# Fitting a Minibinder to a Uracil-DNA Glycosylase

A protein surface that mixes hydrocarbon with charge poses a chemical problem. Covering its nonpolar groups releases water favorably, but covering its polar groups carries a cost unless the binder supplies new partners for them. The type-4 uracil-DNA glycosylase of Desulfotomaculum copahuensis presented such a surface, formed mainly by helices and loops. Every structure and binding outcome described here was computed rather than measured.

Target sequence, possibly a single domain: MLYDNDCRLCPLAGLRSHIVWGEGNQKAQLMLVGEAPGAKEDLCGRPFVGAAGKLLDEVLTGAGIERKDIYITSVVKCRPPKNRMPHRVEITACSPYLAEQLRRIRPRVVVCLGLLAARHFLGPEVKISEVRGRWFELDGIKILPTFHPAAIFRGRDKLPLLKQDMEKAAREIL

Starting minibinder, 67 residues: MTREERFRERFEELYEVYKEFARRRGLKMPPREEAEKVVRKAWFGGRNSSYFAFMWELIAFIVELNR

Folding the sequences together gives this model.
Amino acid sequence: MLYDNDCRLCPLAGLRSHIVWGEGNQKAQLMLVGEAPGAKEDLCGRPFVGAAGKLLDEVLTGAGIERKDIYITSVVKCRPPKNRMPHRVEITACSPYLAEQLRRIRPRVVVCLGLLAARHFLGPEVKISEVRGRWFELDGIKILPTFHPAAIFRGRDKLPLLKQDMEKAAREIL
Amino acid sequence: MTREERFRERFEELYEVYKEFARRRGLKMPPREEAEKVVRKAWFGGRNSSYFAFMWELIAFIVELNR
Repeated sequence: MLYDNDCRLCPLAGLRSHIVWGEGNQKAQLMLVGEAPGAKEDLCGRPFVGAAGKLLDEVLTGAGIERKDIYITSVVKCRPPKNRMPHRVEITACSPYLAEQLRRIRPRVVVCLGLLAARHFLGPEVKISEVRGRWFELDGIKILPTFHPAAIFRGRDKLPLLKQDMEKAAREIL
Repeated sequence: MTREERFRERFEELYEVYKEFARRRGLKMPPREEAEKVVRKAWFGGRNSSYFAFMWELIAFIVELNR
């Protein structure tokens, strides 16, 4: 993949420490798409390495999925200040990278981790509680929205559902 | 706002962003009129498409143009 390591398409360029492009298997059948890098991701240049990332690793292991076999990225590749939600102009400016990643990798399944990722694929009106765990299809790619791992820290009742959804995604790529 | 007006507004935003994306990477950009035809087909010919469907079609055109 051809990345612009000096990208300045949006104002986050002046605020990030590192661009977090994504990582994993360039031929993965399963891609996980989060929302935006957090503080630890920004410092390391790698996706999901903070507390939410460690929880995600436990969920993946429970589903029989290894990080090396999948691809992990986010809608926005640069950290918003104070971990605020990305603005629309930032999402739009960053969107060519996710579209290119999807076309090069051609995963069978995309798991949307959280509302922003779900809305990016499925439209602005979706509500995560109504769509999680359901299959959607866009151009031959199966889309499975679910909770963002960070949501578990505010409502542990969601953990069984996140596990269930990840297991559903794992079964689809077998 | 009419469906046509929403399309126009979103297309202009999207085209300018992808033009800059292509320029910074040394890629040829499809002419605006040809890109509009492709994106319009997706917007008006699909079901309630997400913003991603627009981006998907435009990046596909850029990739094909640079083969």

The binder met the target chiefly through its first and third helices. A script chose the substitutions, and each mutant was made from and compared with the current lead, initially the starting design.

## 1. Phe21Leu

Relative to the starting design, Phe21Leu was predicted to bind worse. Phe21, in the binder's first helix, had rested against the target's Leu9, Pro96 and Tyr97, whereas leucine kept only Pro96. The broad aromatic ring probably covered this nonpolar patch better than a smaller, branched side chain could. The lead was unchanged.

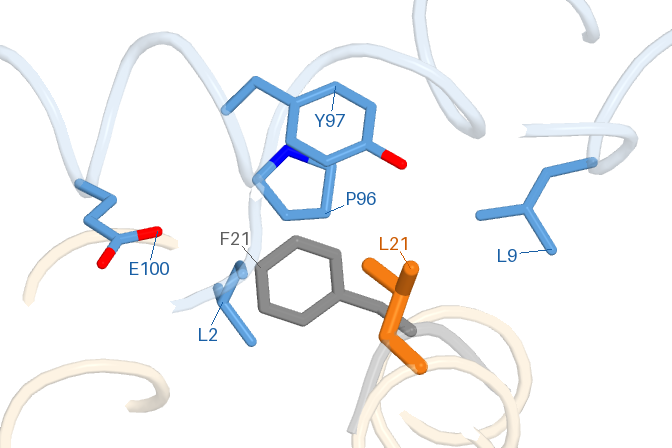
Phe21Leu near the target's Leu9, Pro96 and Tyr97, with the old side chain gray, the new one orange and target residues blue. Dashes in these pictures mark polar contacts in a single prediction; a bond that most other predictions lack is treated as absent in the text.

## 2. Phe52His

With Phe52His, predicted binding suffered. At this third-helix position, both rings touched the target's Ala99, Leu102, His120, Phe121 and Leu138. Histidine, however, brought polar nitrogens into largely hydrophobic surroundings, where shedding their water may have been costly. The binder's Trp56 also lost its hydrogen bond to the target's Asp139. Phenylalanine was retained.

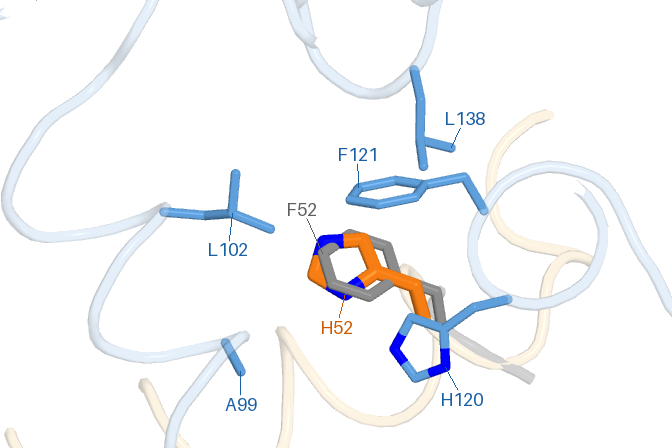
Phe52His among the target's Ala99, Leu102, His120, Phe121 and Leu138.

## 3. Ile59Phe

Swapping in Ile59Phe gave a stronger binder in the prediction. Both side chains reached from the third helix to the target's Ala99, Glu100 and Arg103, so the identity of the partners did not explain the gain. The larger ring may have lain more fully across the alanine and the hydrocarbon stems of the charged residues. This mutant became the current lead.

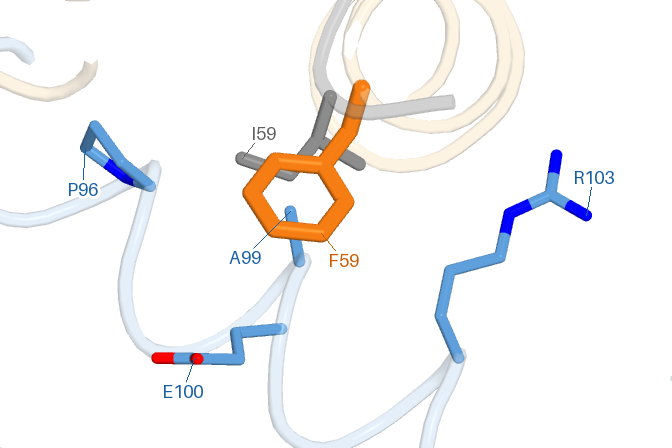
Ile59Phe beside the target's Ala99, Glu100 and Arg103.

## 4. Phe21Pro + Glu57Lys

Compared with the current lead, Phe21Pro + Glu57Lys was expected to bind far worse. Proline kept contact with the target's Pro96 but lost Tyr97, and, lacking a backbone NH, it may have strained the first helix. In the third helix, Lys57 replaced a like-charge approach to the target's Asp139 with a salt bridge. The proline was the likelier cause of the loss, although the two effects could not be separated. Neither substitution was kept.

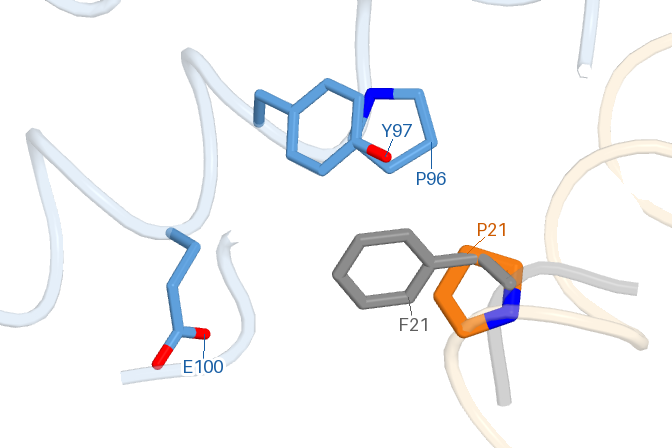
Phe21Pro beside the target's Pro96 and Tyr97.

## 5. Phe21Leu + Arg47Leu

Computed binding declined with Phe21Leu + Arg47Leu. This time the binder's Leu21 reached the target's Leu2 and Leu9 as well as Pro96 and Tyr97. Binder loop position 47 remained peripheral, merely brushing the target's Leu122 as arginine and Leu138 as leucine. Since Phe21Leu had also fared worse alone, the ring's shape plausibly mattered more than how many neighbors were touched. The pair was discarded.

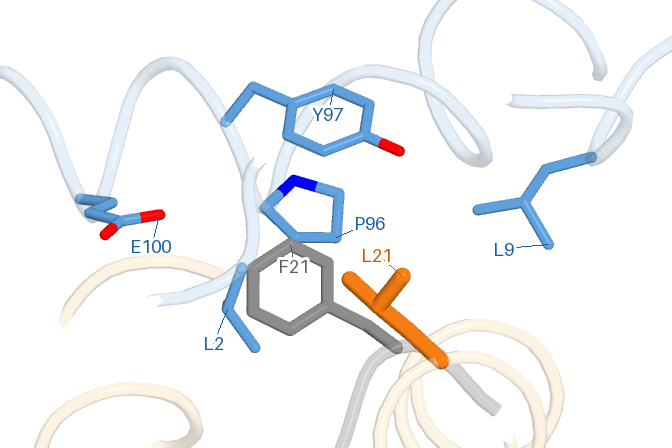
Phe21Leu near the target's Leu2, Leu9, Pro96 and Tyr97.

## 6. Met55Glu

With Met55Glu swapped in, the binder was predicted to bind much like the current lead. Methionine had extended from the third helix to the target's Leu98, Ala99, Leu102, His120 and Phe121, while glutamate lay against Ser95 instead. The contacts did not explain why giving up so much hydrophobic packing cost so little. The lead kept methionine.

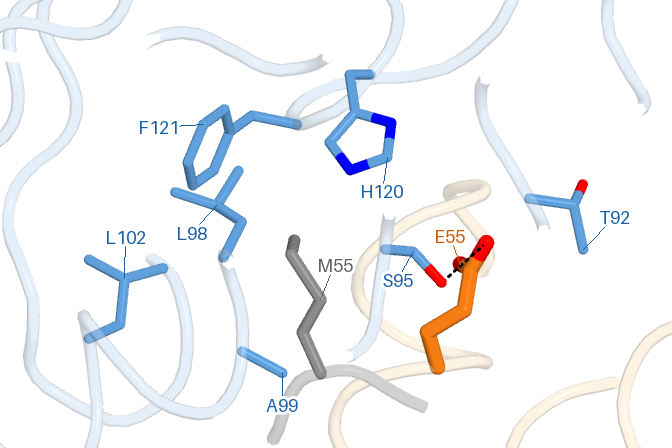
Met55Glu near the target's Ser95, Leu98, Ala99, Leu102, His120 and Phe121.

## 7. Glu57Leu

Against the current lead, Glu57Leu was modelled as binding worse. The binder's glutamate had sat near the target's Asp139, and leucine removed that apparent repulsion without making any lasting contact of its own. The interface offered no clear explanation, though an exposed hydrophobic side chain may have suited the helix surface poorly. Glutamate stayed.

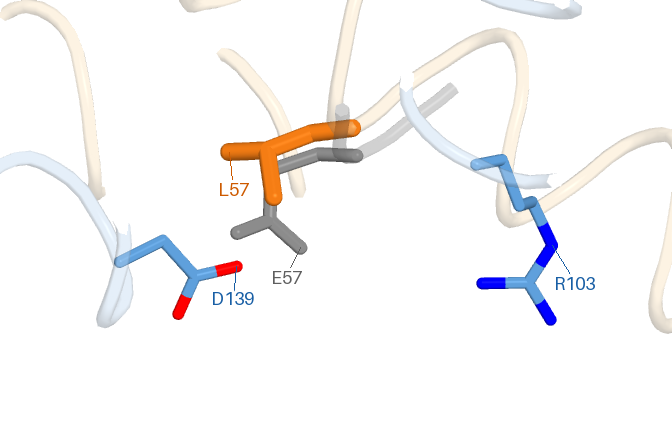
Glu57Leu near the target's Arg103 and Asp139.

## 8. Glu13Asp + Phe59Val

Predicted binding suffered greatly with Glu13Asp + Phe59Val. In the binder's first helix, aspartate preserved the glutamate's salt bridge to the target's Arg88. Valine at binder position 59 kept Ala99 but no longer reached the target's Glu100 or Arg103. That shortfall was consistent with a need for bulk, although aspartate, a poorer helix former than glutamate, could have contributed. Neither change was carried forward.

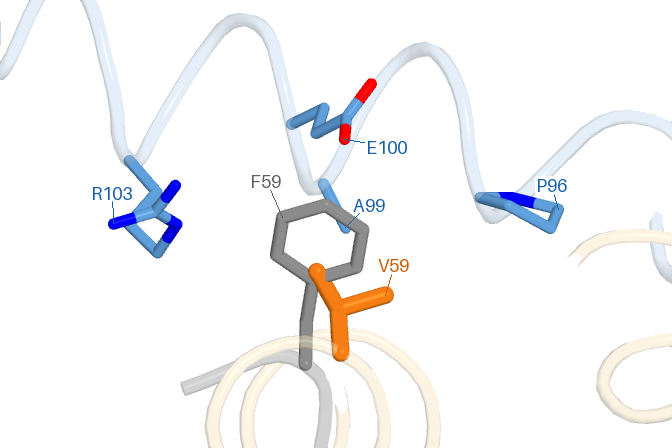
Phe59Val near the target's Ala99, Glu100 and Arg103.

## 9. Tyr51Leu

Introducing Tyr51Leu left the binder about equal to the current lead in computed binding. Tyrosine, near the start of the third helix, had packed against the target's Ile91, Thr92 and His120 and hydrogen-bonded to Thr92. Leucine only grazed Thr92 and His120, which suggested that the tyrosine's interactions brought little net benefit. The lead did not change.

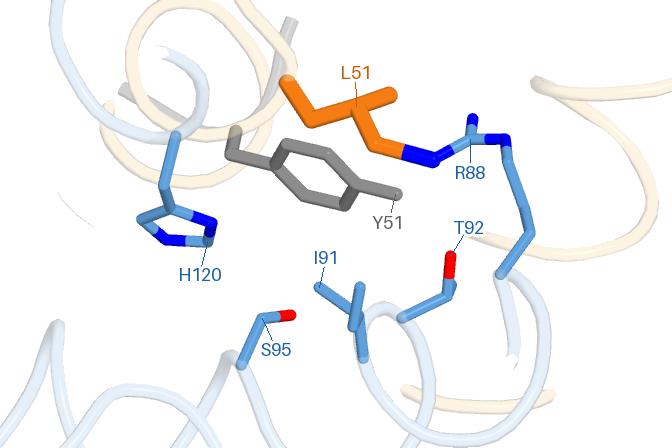
Tyr51Leu near the target's Ile91, Thr92 and His120.

## 10. Arg10Ile + Ala60Phe

Relative to the current lead, Arg10Ile + Ala60Phe was predicted to bind worse. Isoleucine in the first helix removed a positive charge near the target's Arg88 but found no stable partner. Phenylalanine in the third helix, like the alanine before it, scarcely reached the target's Arg103. Both hydrophobic groups were thus probably left largely unburied, and the loss could not be assigned to either. Both were dropped.

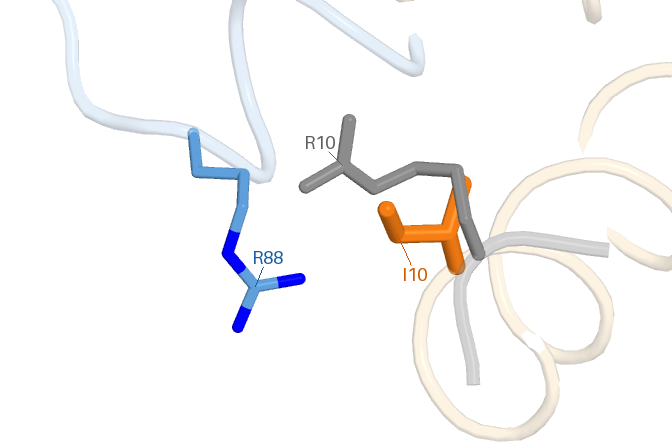
Arg10Ile near the target's Arg88.

## 11. Tyr18Asn

Modelled binding was essentially unaffected by Tyr18Asn. This first-helix tyrosine had hydrogen-bonded to the target's Ser95 and leaned on Pro96, while asparagine made only glancing contact with Pro96. New packing by the binder's Phe52 and Met55 along the same target helix may have compensated. The lead retained tyrosine.

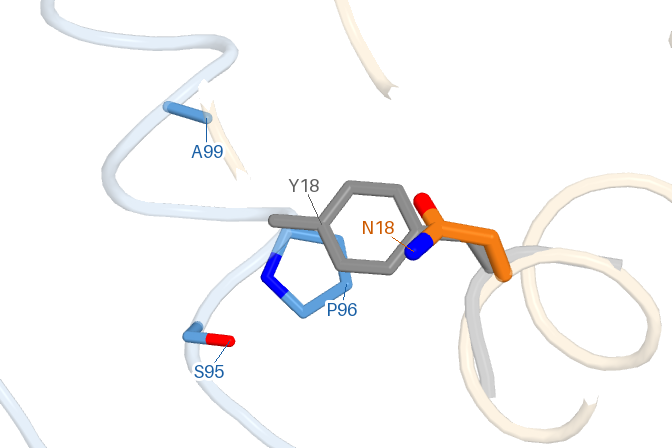
Tyr18Asn beside the target's Ser95 and Pro96.

## 12. Phe21Gln

Swapping in Phe21Gln produced a weaker binder in the model. Glutamine touched the target's Leu9 and Pro96 and hydrogen-bonded to the backbone of Ala93, but it gave up the ring's contact with Tyr97. Like leucine and proline before it, glutamine lacked the aromatic face that this patch seemed to favor. Phenylalanine remained.

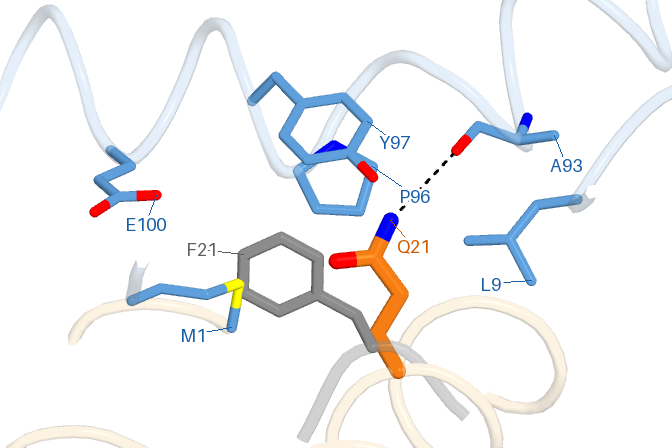
Phe21Gln near the target's Leu9, Ala93, Pro96 and Tyr97.

## 13. Tyr51Pro

Compared with the current lead, Tyr51Pro was expected to bind better. Proline surrendered the contacts with the target's Ile91 and Thr92 but kept His120, and the binder's neighboring Ser50 gained packing against the target's Phe121. Because leucine had been neutral here, removing tyrosine was probably not the whole explanation. Proline often suits the first turn of a helix, and its rigidity may have helped position this segment. The mutant became the current lead.

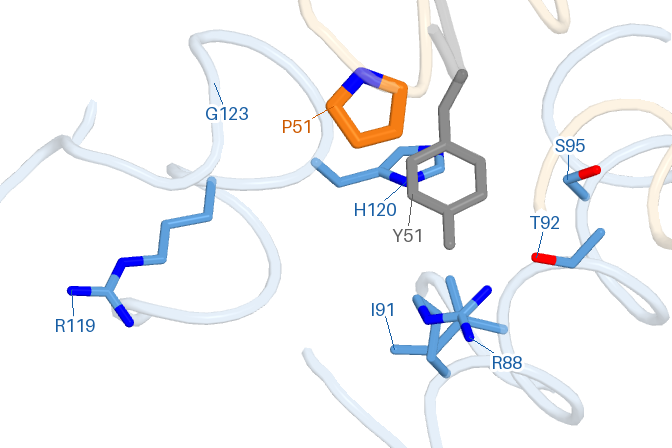
Tyr51Pro near the target's Ile91, Thr92 and His120.

## 14. Arg25Gln + Ser50Ala

Predicted binding improved greatly with Arg25Gln + Ser50Ala. In the first helix, glutamine exchanged arginine's salt bridge to the target's Glu100 for hydrogen bonds to the backbone of Leu2 and Tyr3, along with packing against Leu2. In the loop before the third helix, alanine lost serine's packing and hydrogen bond with the target's Phe121 but stayed against Leu122.

The neutral amide may have secured the target's N-terminal segment, while the methyl group may have suited the neighboring leucine. Neither substitution was tested alone, so the credit belonged to the pair, and both entered the current lead.

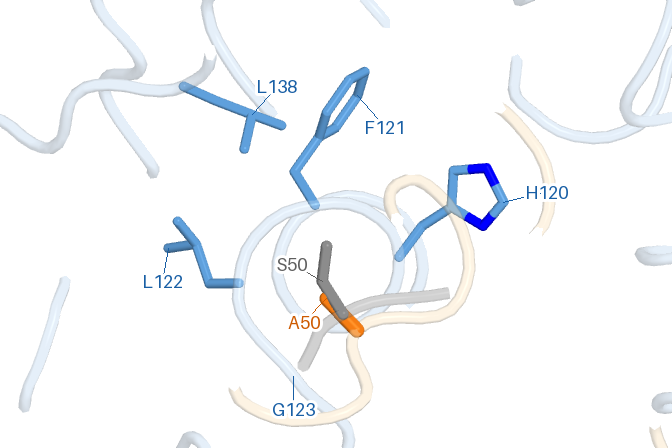
Ser50Ala beside the target's Phe121 and Leu122.

## 15. Phe59Leu

With Phe59Leu swapped in, the binder was predicted to be weaker. The ring had spanned the target's Pro96, Ala99, Glu100 and Arg103, whereas leucine reached only Ala99 and Glu100. Together with the isoleucine and valine results, this suggested that smaller aliphatic side chains covered this stretch of helix inadequately. Phenylalanine was kept.

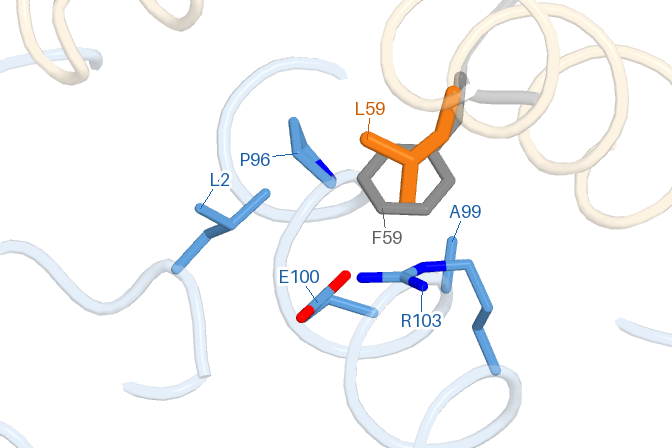
Phe59Leu along the target's Pro96, Ala99, Glu100 and Arg103.

## 16. Gln25Glu

Relative to the current lead, Gln25Glu was computed to bind far worse. Glutamate lost the hydrogen bonds to the backbone of the target's Leu2 and Tyr3 and rested against Met1 instead. Although similar to glutamine in shape, a carboxylate cannot donate hydrogen bonds, and its charge may have been unwelcome near the target's Asp4 and Glu100. The lead kept glutamine.

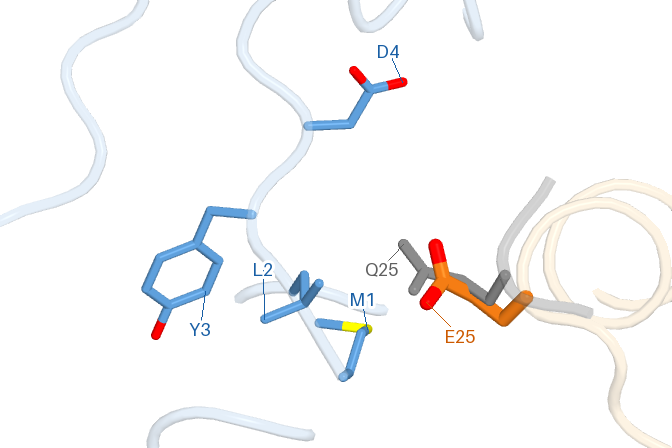
Gln25Glu near the target's Met1, Leu2, Tyr3 and Asp4.

## 17. Trp56Tyr

Trp56Tyr left predicted binding about the same. Tryptophan in the third helix had contacted the target's Ala99 and Arg103, and tyrosine retained only Ala99. The smaller aromatic ring apparently sufficed, but it offered no clear advantage and was not adopted.

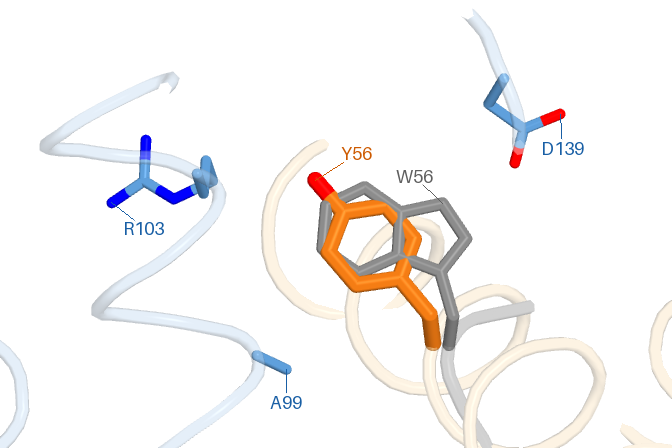
Trp56Tyr near the target's Ala99 and Arg103.

## The resulting design

The best design was mutant 14, which carried Arg25Gln + Ser50Ala + Tyr51Pro + Ile59Phe. It was predicted to bind far better than the starting design, and its interface was modelled with confidence.

Final sequence: MTREERFRERFEELYEVYKEFARRQGLKMPPREEAEKVVRKAWFGGRNSAPFAFMWELFAFIVELNR

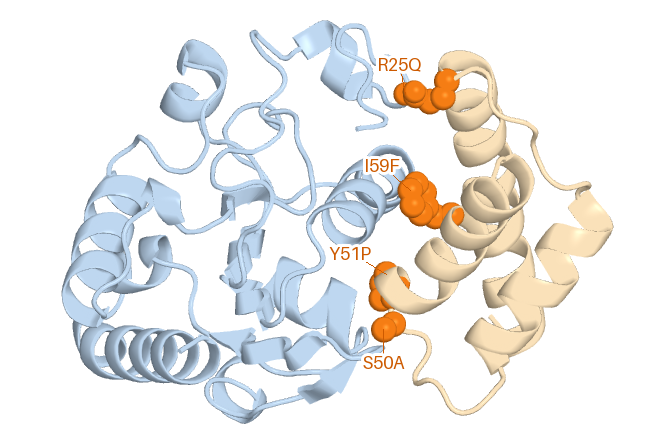
The whole final complex, with the target pale blue, the binder pale orange and the side chains that differ from the start shown as orange spheres.

## What the target wanted

The predictions favored phenylalanine at three binder positions: 21 against the target's Leu2, Leu9, Pro96 and Tyr97; 52 among Leu102, His120, Phe121 and Leu138; and 59 along the helix from Pro96 to Arg103. They also favored proline at binder position 51 and, as a pair, alanine at 50 with glutamine at 25, whose neutral amide bonded to the target's N-terminal backbone. Binder positions 18, 55 and 56 each tolerated the one replacement tried.

The predictions argued against smaller or more polar side chains at the three phenylalanine positions, a negative charge at 25 and, less certainly, proline within the first helix. They also discouraged adding hydrophobic groups where the target offered nothing to bury them against, even when doing so removed an apparent charge repulsion.